# Designing a minibinder against a DUF5666 protein

The target is a DUF5666 domain-containing protein from Bacillota, possibly one domain of it.

Target sequence: MSFCENIWDSDQGETIKIQGGTIENIMHSADADYVKTVCRLQKDSRIQSVVVMIVDEHTLIHCSDGKRITSRDLKEGMTVDAWISKAMTKSIPSQARAYRIIVKSSPCGTAVTDGRVAGIDLHNGFLYTGIPGKPESQIRFVVTENTPILDRRGSRIRLRDLKQGDRVRVEHADFMTASIPPQTTAFAIKKY

Starting design, a 91-residue minibinder: NPITKEEVEKAYEKVEDIIEDNKRILEILEKLKPEDEEDKEFVEELKEKIEKEIEYYEKVLENRDSISPEQIKMLLFAANLIFRDIILRLL

Predicted complex (target, then binder):
Amino acid sequence: MSFCENIWDSDQGETIKIQGGTIENIMHSADADYVKTVCRLQKDSRIQSVVVMIVDEHTLIHCSDGKRITSRDLKEGMTVDAWISKAMTKSIPSQARAYRIIVKSSPCGTAVTDGRVAGIDLHNGFLYTGIPGKPESQIRFVVTENTPILDRRGSRIRLRDLKQGDRVRVEHADFMTASIPPQTTAFAIKKY
Amino acid sequence: NPITKEEVEKAYEKVEDIIEDNKRILEILEKLKPEDEEDKEFVEELKEKIEKEIEYYEKVLENRDSISPEQIKMLLFAANLIFRDIILRLL
Repeated sequence: MSFCENIWDSDQGETIKIQGGTIENIMHSADADYVKTVCRLQKDSRIQSVVVMIVDEHTLIHCSDGKRITSRDLKEGMTVDAWISKAMTKSIPSQARAYRIIVKSSPCGTAVTDGRVAGIDLHNGFLYTGIPGKPESQIRFVVTENTPILDRRGSRIRLRDLKQGDRVRVEHADFMTASIPPQTTAFAIKKY
Repeated sequence: NPITKEEVEKAYEKVEDIIEDNKRILEILEKLKPEDEEDKEFVEELKEKIEKEIEYYEKVLENRDSISPEQIKMLLFAANLIFRDIILRLL
């Protein structure tokens, strides 16, 4: 679940940070792209907030790994961090200029975790790495039917074929939720 | 590109639907009797936000002669009933 957070208590300027916002829709115009972005007001809030980000040629957009991309690469469903102007319109939803956007989800923002399987949840499609029984040491990976899982020889195996203690390398989204254990999406898994 | 009469009509219909749905949500929330203190605070916060949205959209309808083409496009693109899924979860 994405969330939006006002990280603003300094004299640094006129900026609000959206952390883990979800792009719901995009309207393209000649001068700018309008990016409907959904997030929660606070990490623990059950109330969603919507901001329309105004994205133009001056907006710095990149993947979590630093790769520069353009607004044409933004798509519905992407998870982003963004820095937007506090000077918002009075409309509902409010509109604000975006200064910087980091795309945290596919196709951007991959990371690699090397670890040992702490557990498997076949019903919900989760792989846990870390120390069994200690959620704060773990990472929860979302695994789907389309997630390739390969053994040491490169042969395709299934999530059910992994067991506690197995050594794995997980390619995954750079973004993780603030939960315990942190959750992210697995793009590929290799068992050693 | 110029705003069509069809787009204007769709925008106001959307606004009227949002107002009607938000009023129905307020009726549901007023009948809830949460016992949990966290849920009580959540319900009050939600009521306040919904009331502000109703007020905003009612002003849009009252001032339709002053609405710019840009605002019409924004209403078609971005305005929606954002709290519907939350209410379904409370029920």

All structures and outcomes here are computed, and none comes from an experiment.

The binder's second helix lies along two target loops. Its Asp39 forms a salt bridge with target Arg46, Phe42 rests on target Arg46 and Ile47, and Tyr56 and Tyr57 meet target Ile92. From the third helix, Met74 and Phe77 reach the target's strands.

Each round mutates the parent sequence, meaning the best binder so far, and is judged against it. Mutations carry forward only where stated.

## The strand face and the Arg46 loop

Problem 1. Binder Phe77 lies across target Asn25, Ile26, Met27, Tyr34, Lys36 and Val52, while Glu38 grazes target Arg46 and Ala79 grazes target Pro93. What do E38D, F77L and A79P do?

Solution. Predicted binding is far weaker, with no reliable placement on the target. Leucine may cover less surface than the ring, and proline may strain the loop.

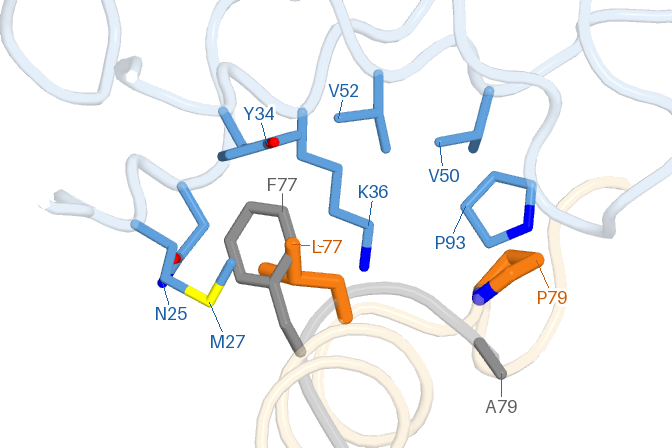
F77L and A79P near target Tyr34, Lys36 and Pro93, with old side chains gray, new ones orange and target residues blue. Throughout, dashed lines are the polar contacts of just the one model drawn; the text follows the consensus of the predictions, so the two can differ.

Problem 2. Binder Phe42 rests on target Arg46 and Ile47, Leu46 brushes that Ile47, and Ile82 meets target Ser49 and Val50. How do F42Y, L46I and I82V fare?

Solution. Predicted binding is sharply reduced, and the pose becomes uncertain. An added hydroxyl, a shifted branch and a lost carbon may together spoil a close fit.

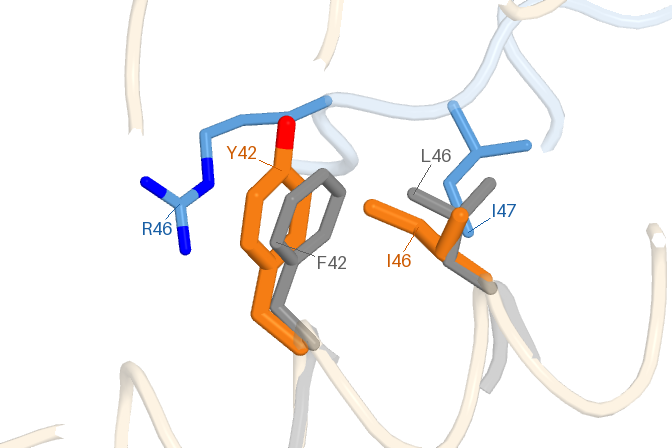
F42Y and L46I, overlaid on the parent pose beside target Arg46 and Ile47.

Problem 3. Binder Glu45 and Lys49 lean on target Ile47, and Lys52 skims target Ile92. What follows from E45D, K49H and K52I?

Solution. The complex loses its defined arrangement, and predicted binding is much weaker. Long charged side chains have nonpolar stems that can cover an isoleucine, and aspartate and histidine probably offer less reach.

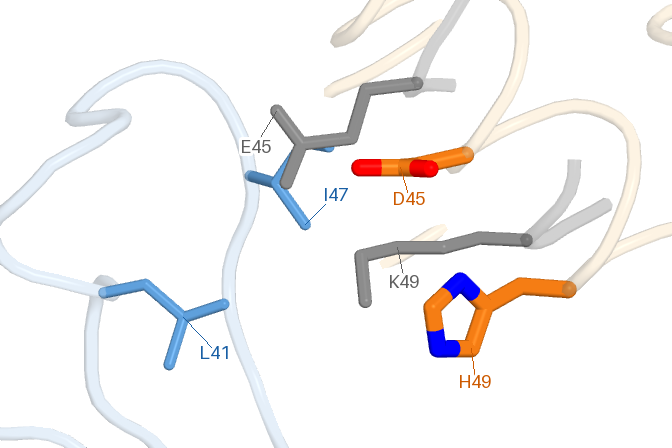
K49H and E45D near target Leu41 and Ile47.

Problem 4. Binder Arg89 sits near the like charge of target Arg46. What happens when R89M joins F42Y and F77I, which alter the rings on the Arg46 loop and the strands?

Solution. Predicted binding is greatly reduced, leaving no dependable pose. Any relief of charge repulsion seems outweighed by disturbing both rings.

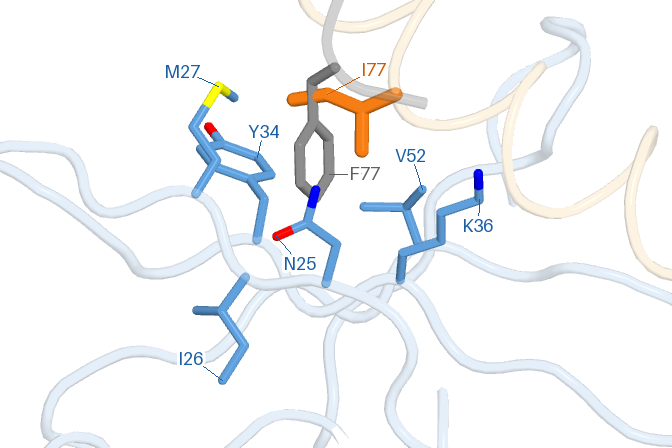
F77I, overlaid on the parent pose near target Met27, Tyr34 and Val52.

Problem 5. Binder Phe42 and Leu46 both touch target Ile47, the leucine only lightly. What comes of F42Q and L46W?

Solution. Predicted binding is far weaker, and the binder finds no settled position. Glutamine may be too polar for this patch, or tryptophan too bulky.

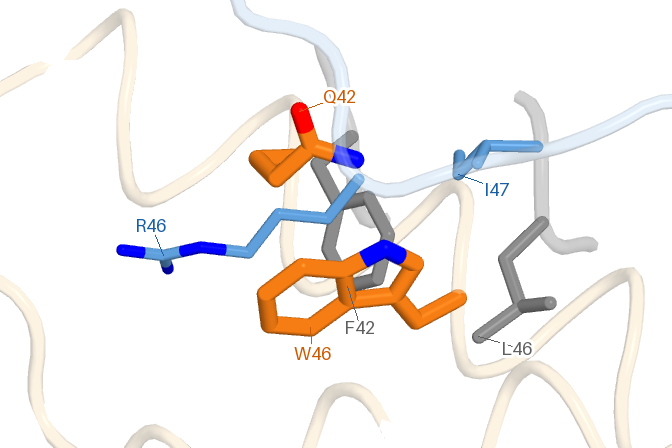
F42Q and L46W beside target Arg46 and Ile47.

## Around target Lys36 and Ile92

Problem 6. Binder Ala78 hydrogen-bonds through its backbone to target Lys36 and sits against target Pro93, which Ala79 grazes. What do A78E and A79Y bring?

Solution. They leave predicted binding greatly reduced and the placement unreliable. Glutamate could in principle pair with the lysine, but so close an approach may leave no room for larger side chains.

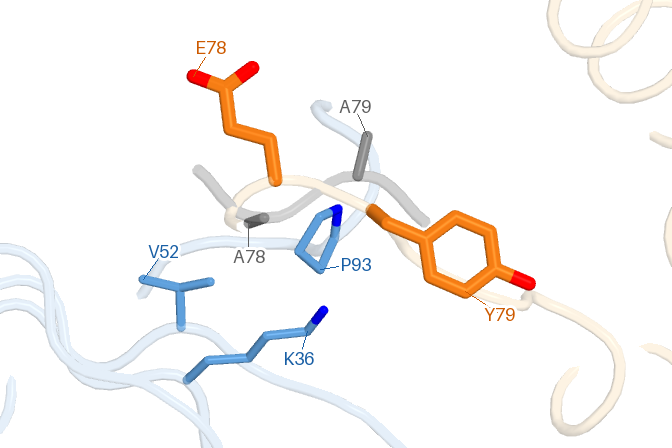
A78E and A79Y near target Lys36, Val52 and Pro93.

Problem 7. Binder Lys52 skims target Ile92, Lys73 skims target Met27, and Ala78 bonds to target Lys36. How do K52I, K73E and A78G compare?

Solution. Predicted binding is weaker. All three new residues touch the target only lightly. The backbone bond to target Lys36 passes to binder Ala79, Met74 gains contact with target Met27, and Tyr57 loses its hydrogen bond to the backbone of target Ile92. A shift in seating may explain the loss.

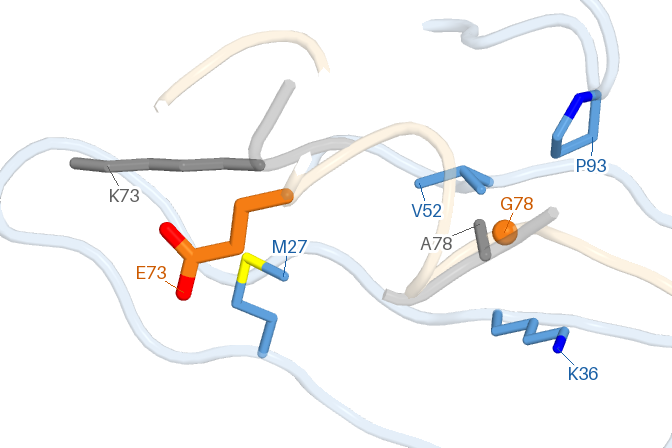
A78G and K73E near target Met27, Lys36 and Pro93.

Problem 8. Binder Asn80 lightly touches target Glu24 and Lys36. What if N80S accompanies K73R, beside target Met27, and A78G, beside target Lys36 and Pro93?

Solution. Predicted binding is improved, and all three mutations enter the parent sequence. Gly78 keeps the backbone bond to target Lys36 but no longer presses on Pro93. Arg73 still skims target Met27, and Ser80 brushes target Lys36 and Val50. Smaller side chains may ease the fit, though A78G also appeared in round 7 and cannot take sole credit.

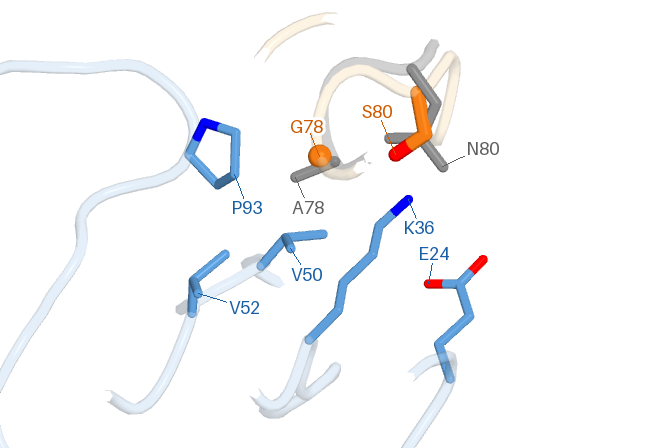
A78G and N80S near target Glu24, Lys36 and Val50.

## The aromatic contacts and their neighbors

Problem 9. Binder Tyr56 rests on target Ser91 and Ile92, Phe77 on the strands, and Ile82 on target Ser49 and Val50. Where do Y56L, F77Y and I82Y lead?

Solution. Predicted binding is far weaker, without a trustworthy pose. Removing one ring and enlarging two side chains probably upsets the match in shape.

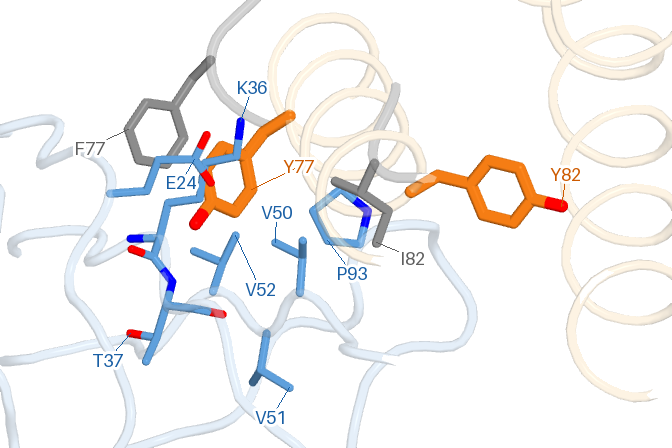
F77Y and I82Y, overlaid on the parent pose near target Lys36, Val50 and Val52.

Problem 10. Binder Glu45 leans on target Ile47, and Tyr57 hydrogen-bonds to the backbone of target Ile92. What do E45K and Y57F do alongside F77Y on the strands?

Solution. No clear arrangement emerges, and predicted binding is sharply reduced. Phe57 lacks a hydroxyl to bond with, while Lys45 brings positive charge toward the target's Arg46 loop. Either could add to any cost of Tyr77.

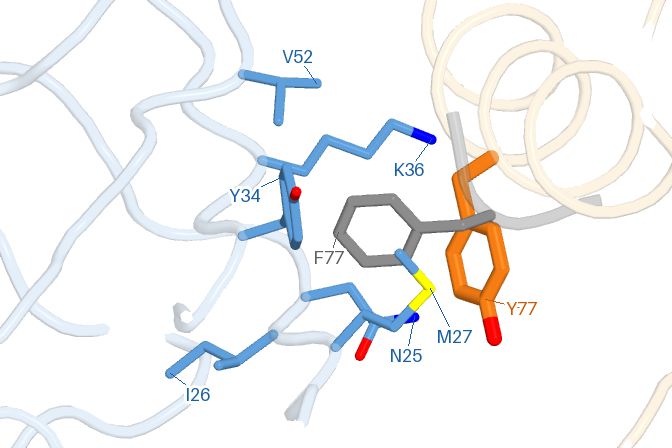
F77Y, overlaid on the parent pose near target Asn25, Tyr34 and Lys36.

Problem 11. Binder Glu38 grazes target Arg46, Phe77 spans the strands, and Ser80 brushes target Lys36 and Val50. How do E38L, F77I and S80V fare?

Solution. The result is much weaker predicted binding and an unresolved pose. Two polar groups near positive target residues disappear, and branched isoleucine probably cannot mimic a flat ring.

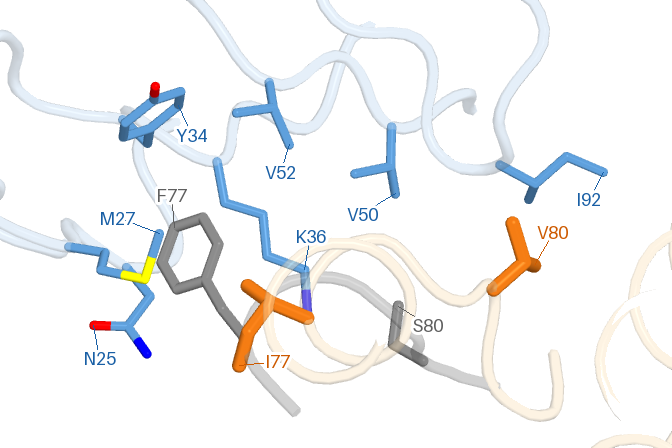
F77I and S80V, overlaid on the parent pose near target Lys36, Val50 and Val52.

Problem 12. Binder Leu46 now packs against target Ile47. What follows when L46M joins E38D, near target Arg46, and F77Y on the strands?

Solution. Predicted binding is greatly reduced, and placement is again uncertain. Tyr77 has now accompanied large losses with different partners, suggesting that even an extra hydroxyl fits poorly.

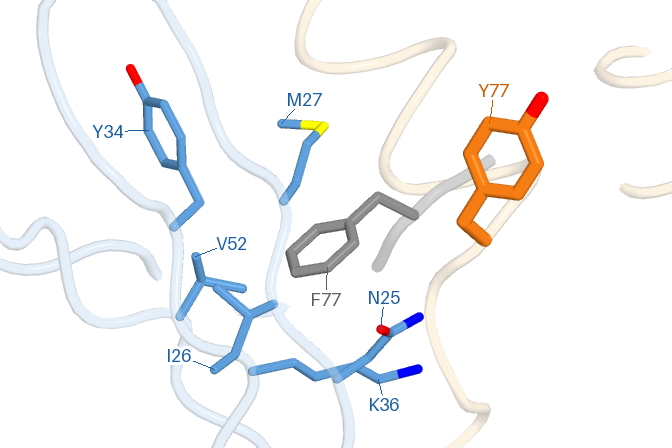
F77Y, overlaid on the parent pose near target Ile26, Met27 and Val52.

Problem 13. Binder Phe42 covers target Arg46 and Ile47, Tyr57 holds target Ile92, and Ser80 brushes target Lys36. What comes of F42M, Y57R and S80A?

Solution. Predicted binding is far weaker, with no convincing pose. Flexible chains replace rigid rings at both target loops, which may loosen the whole second helix.

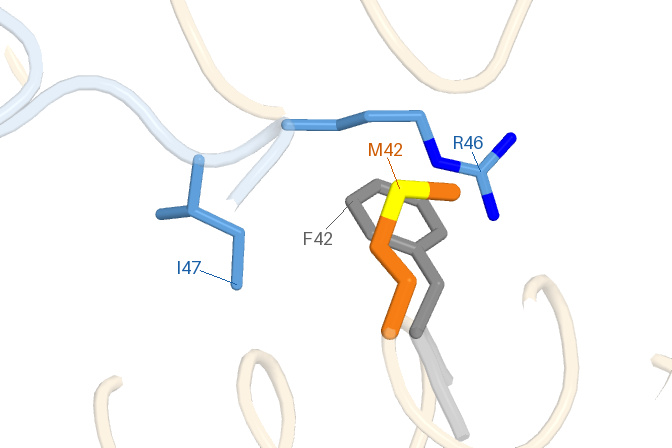
F42M, overlaid on the parent pose beside target Arg46 and Ile47.

Problem 14. Binder Glu38 and Leu46 touch target Arg46 and Ile47, respectively. What do E38Y and L46F do together with F77I on the strands?

Solution. The binder lacks a definite seat, and predicted binding is sharply reduced. The new rings do not appear to replace the one removed, and may themselves crowd the loop.

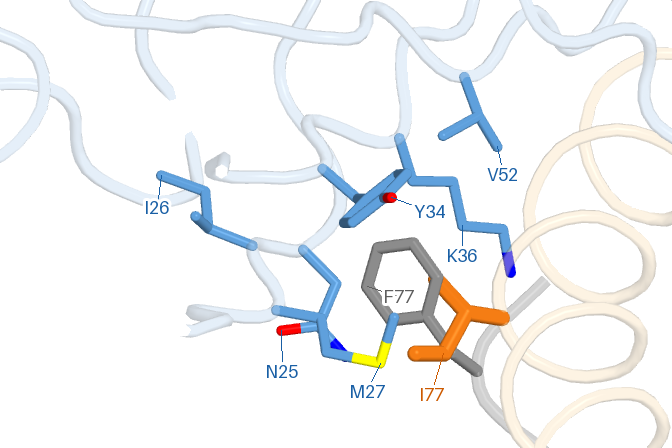
F77I, overlaid on the parent pose near target Tyr34, Lys36 and Val52.

Problem 15. Binder Glu45 meets target Ile47, Phe77 lies on the strands, and Gly78 bonds to target Lys36. What happens with E45L, F77W and G78E?

Solution. Predicted binding is much weaker and the pose doubtful. Added bulk at adjacent positions may push the helix off the strands, consistent with Glu78 in round 6.

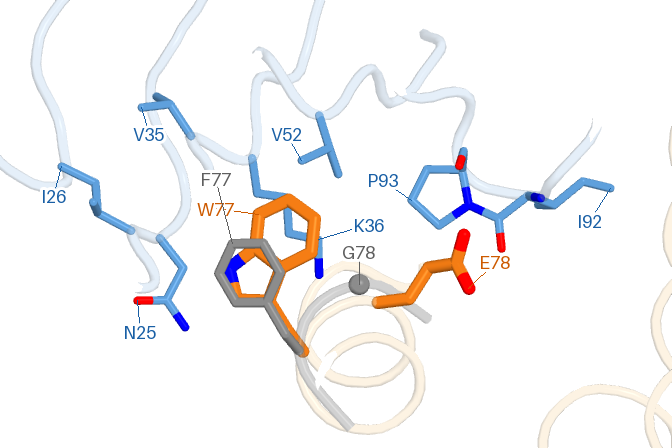
F77W and G78E, overlaid on the parent pose near target Lys36, Val52 and Pro93.

Problem 16. Binder Lys52 and Tyr56 touch target Ile92, and Ala79 grazes target Lys36 and Pro93. How do K52D, Y56F and A79G compare?

Solution. Predicted binding is greatly reduced, with no reliable placement. The parent's contacts offer little explanation, although aspartate and glycine could destabilize the local fold.

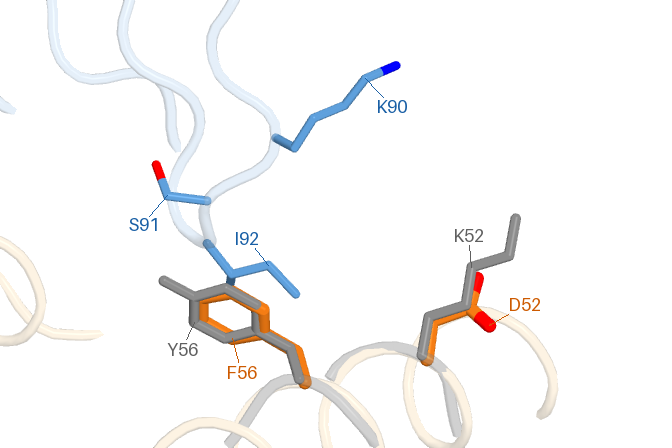
Y56F and K52D, overlaid on the parent pose near target Lys90, Ser91 and Ile92.

## The rim and beyond

Problem 17. Binder Tyr12 makes no lasting target contact, Glu38 grazes target Arg46, and Phe83 grazes target Ile47. What do Y12F, E38D and F83H bring?

Solution. Predicted binding is stronger, and all three join the parent sequence. Asp38 still grazes target Arg46, Phe12 and His83 make no lasting contact, and Ile82 gains packing against target Gln48, perhaps through a small adjustment of its loop. E38D is evidently tolerated here, pointing suspicion toward its partners in rounds 1 and 12.

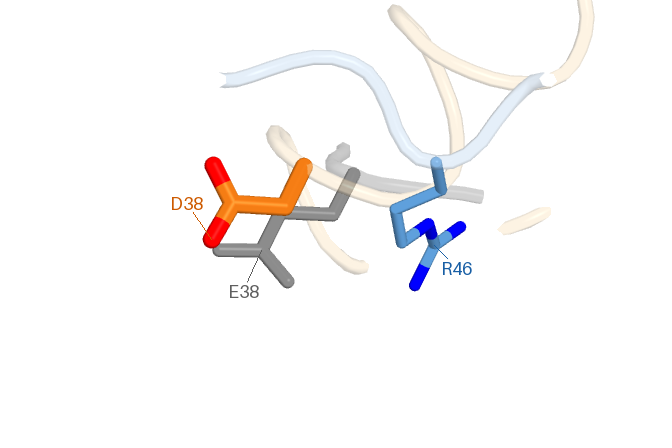
E38D beside target Arg46.

Problem 18. Neither binder Glu27, in the first helix, nor Ile86, in the fourth, consistently touches the target. What follows from E27S and I86A?

Solution. Predicted binding is improved, and both are kept. The new residues also stay clear of the target, and a backbone hydrogen bond from binder Phe77 to target Lys36 is lost. The contacts do not explain the gain.

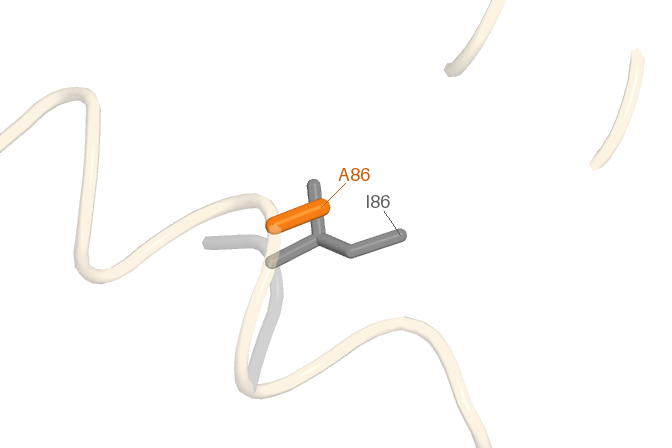
I86A, with no target residue close enough to be drawn.

## What the target wants

The best design combines Y12F, E27S, E38D, K73R, A78G, N80S, F83H and I86A. Its interface is modelled with confidence, and its predicted binding is far stronger than the starting design's.

Final design: NPITKEEVEKAFEKVEDIIEDNKRILSILEKLKPEDEDDKEFVEELKEKIEKEIEYYEKVLENRDSISPEQIRMLLFGASLIHRDAILRLL

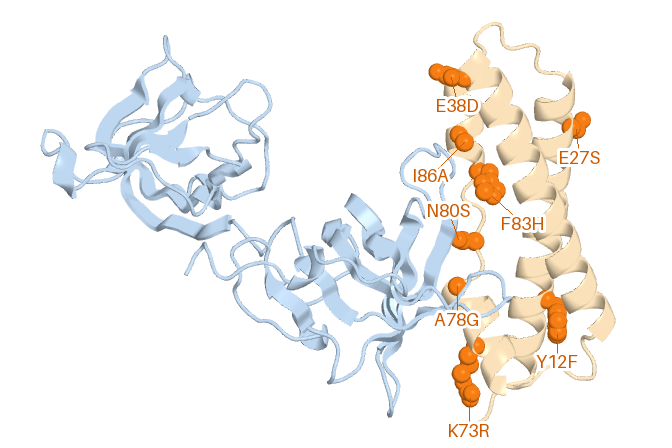
The final complex, with target pale blue, binder pale orange and side chains that differ from the start as orange spheres.

Mutations always came in groups, so each preference is an inference. On the target's strands, the predictions favor phenylalanine at binder position 77, followed by small residues at 78 to 80. In the final model, binder Ser80 hydrogen-bonds to target Lys36, Met74 meets target Gln95, and Ile82 covers target Gln48, Ser49 and Val50.

At the Arg46 loop, they favor keeping the binder's acidic Asp39 for the salt bridge and Phe42 for packing. Binder Glu45, Leu46 and Lys49 supply nonpolar surface around target Ile47, with the lysine also hydrogen-bonding to target Ser49. Target Ile92 is served by the stem of binder Glu53 and the rings of Tyr56 and Tyr57, the latter also bonding to its backbone.

The predictions argue against replacing binder Phe42, Tyr56, Tyr57 or Phe77, even with similar residues, and against bulk at 78 and 79. They favor preserving those contacts while adjusting the rim and positions away from the target.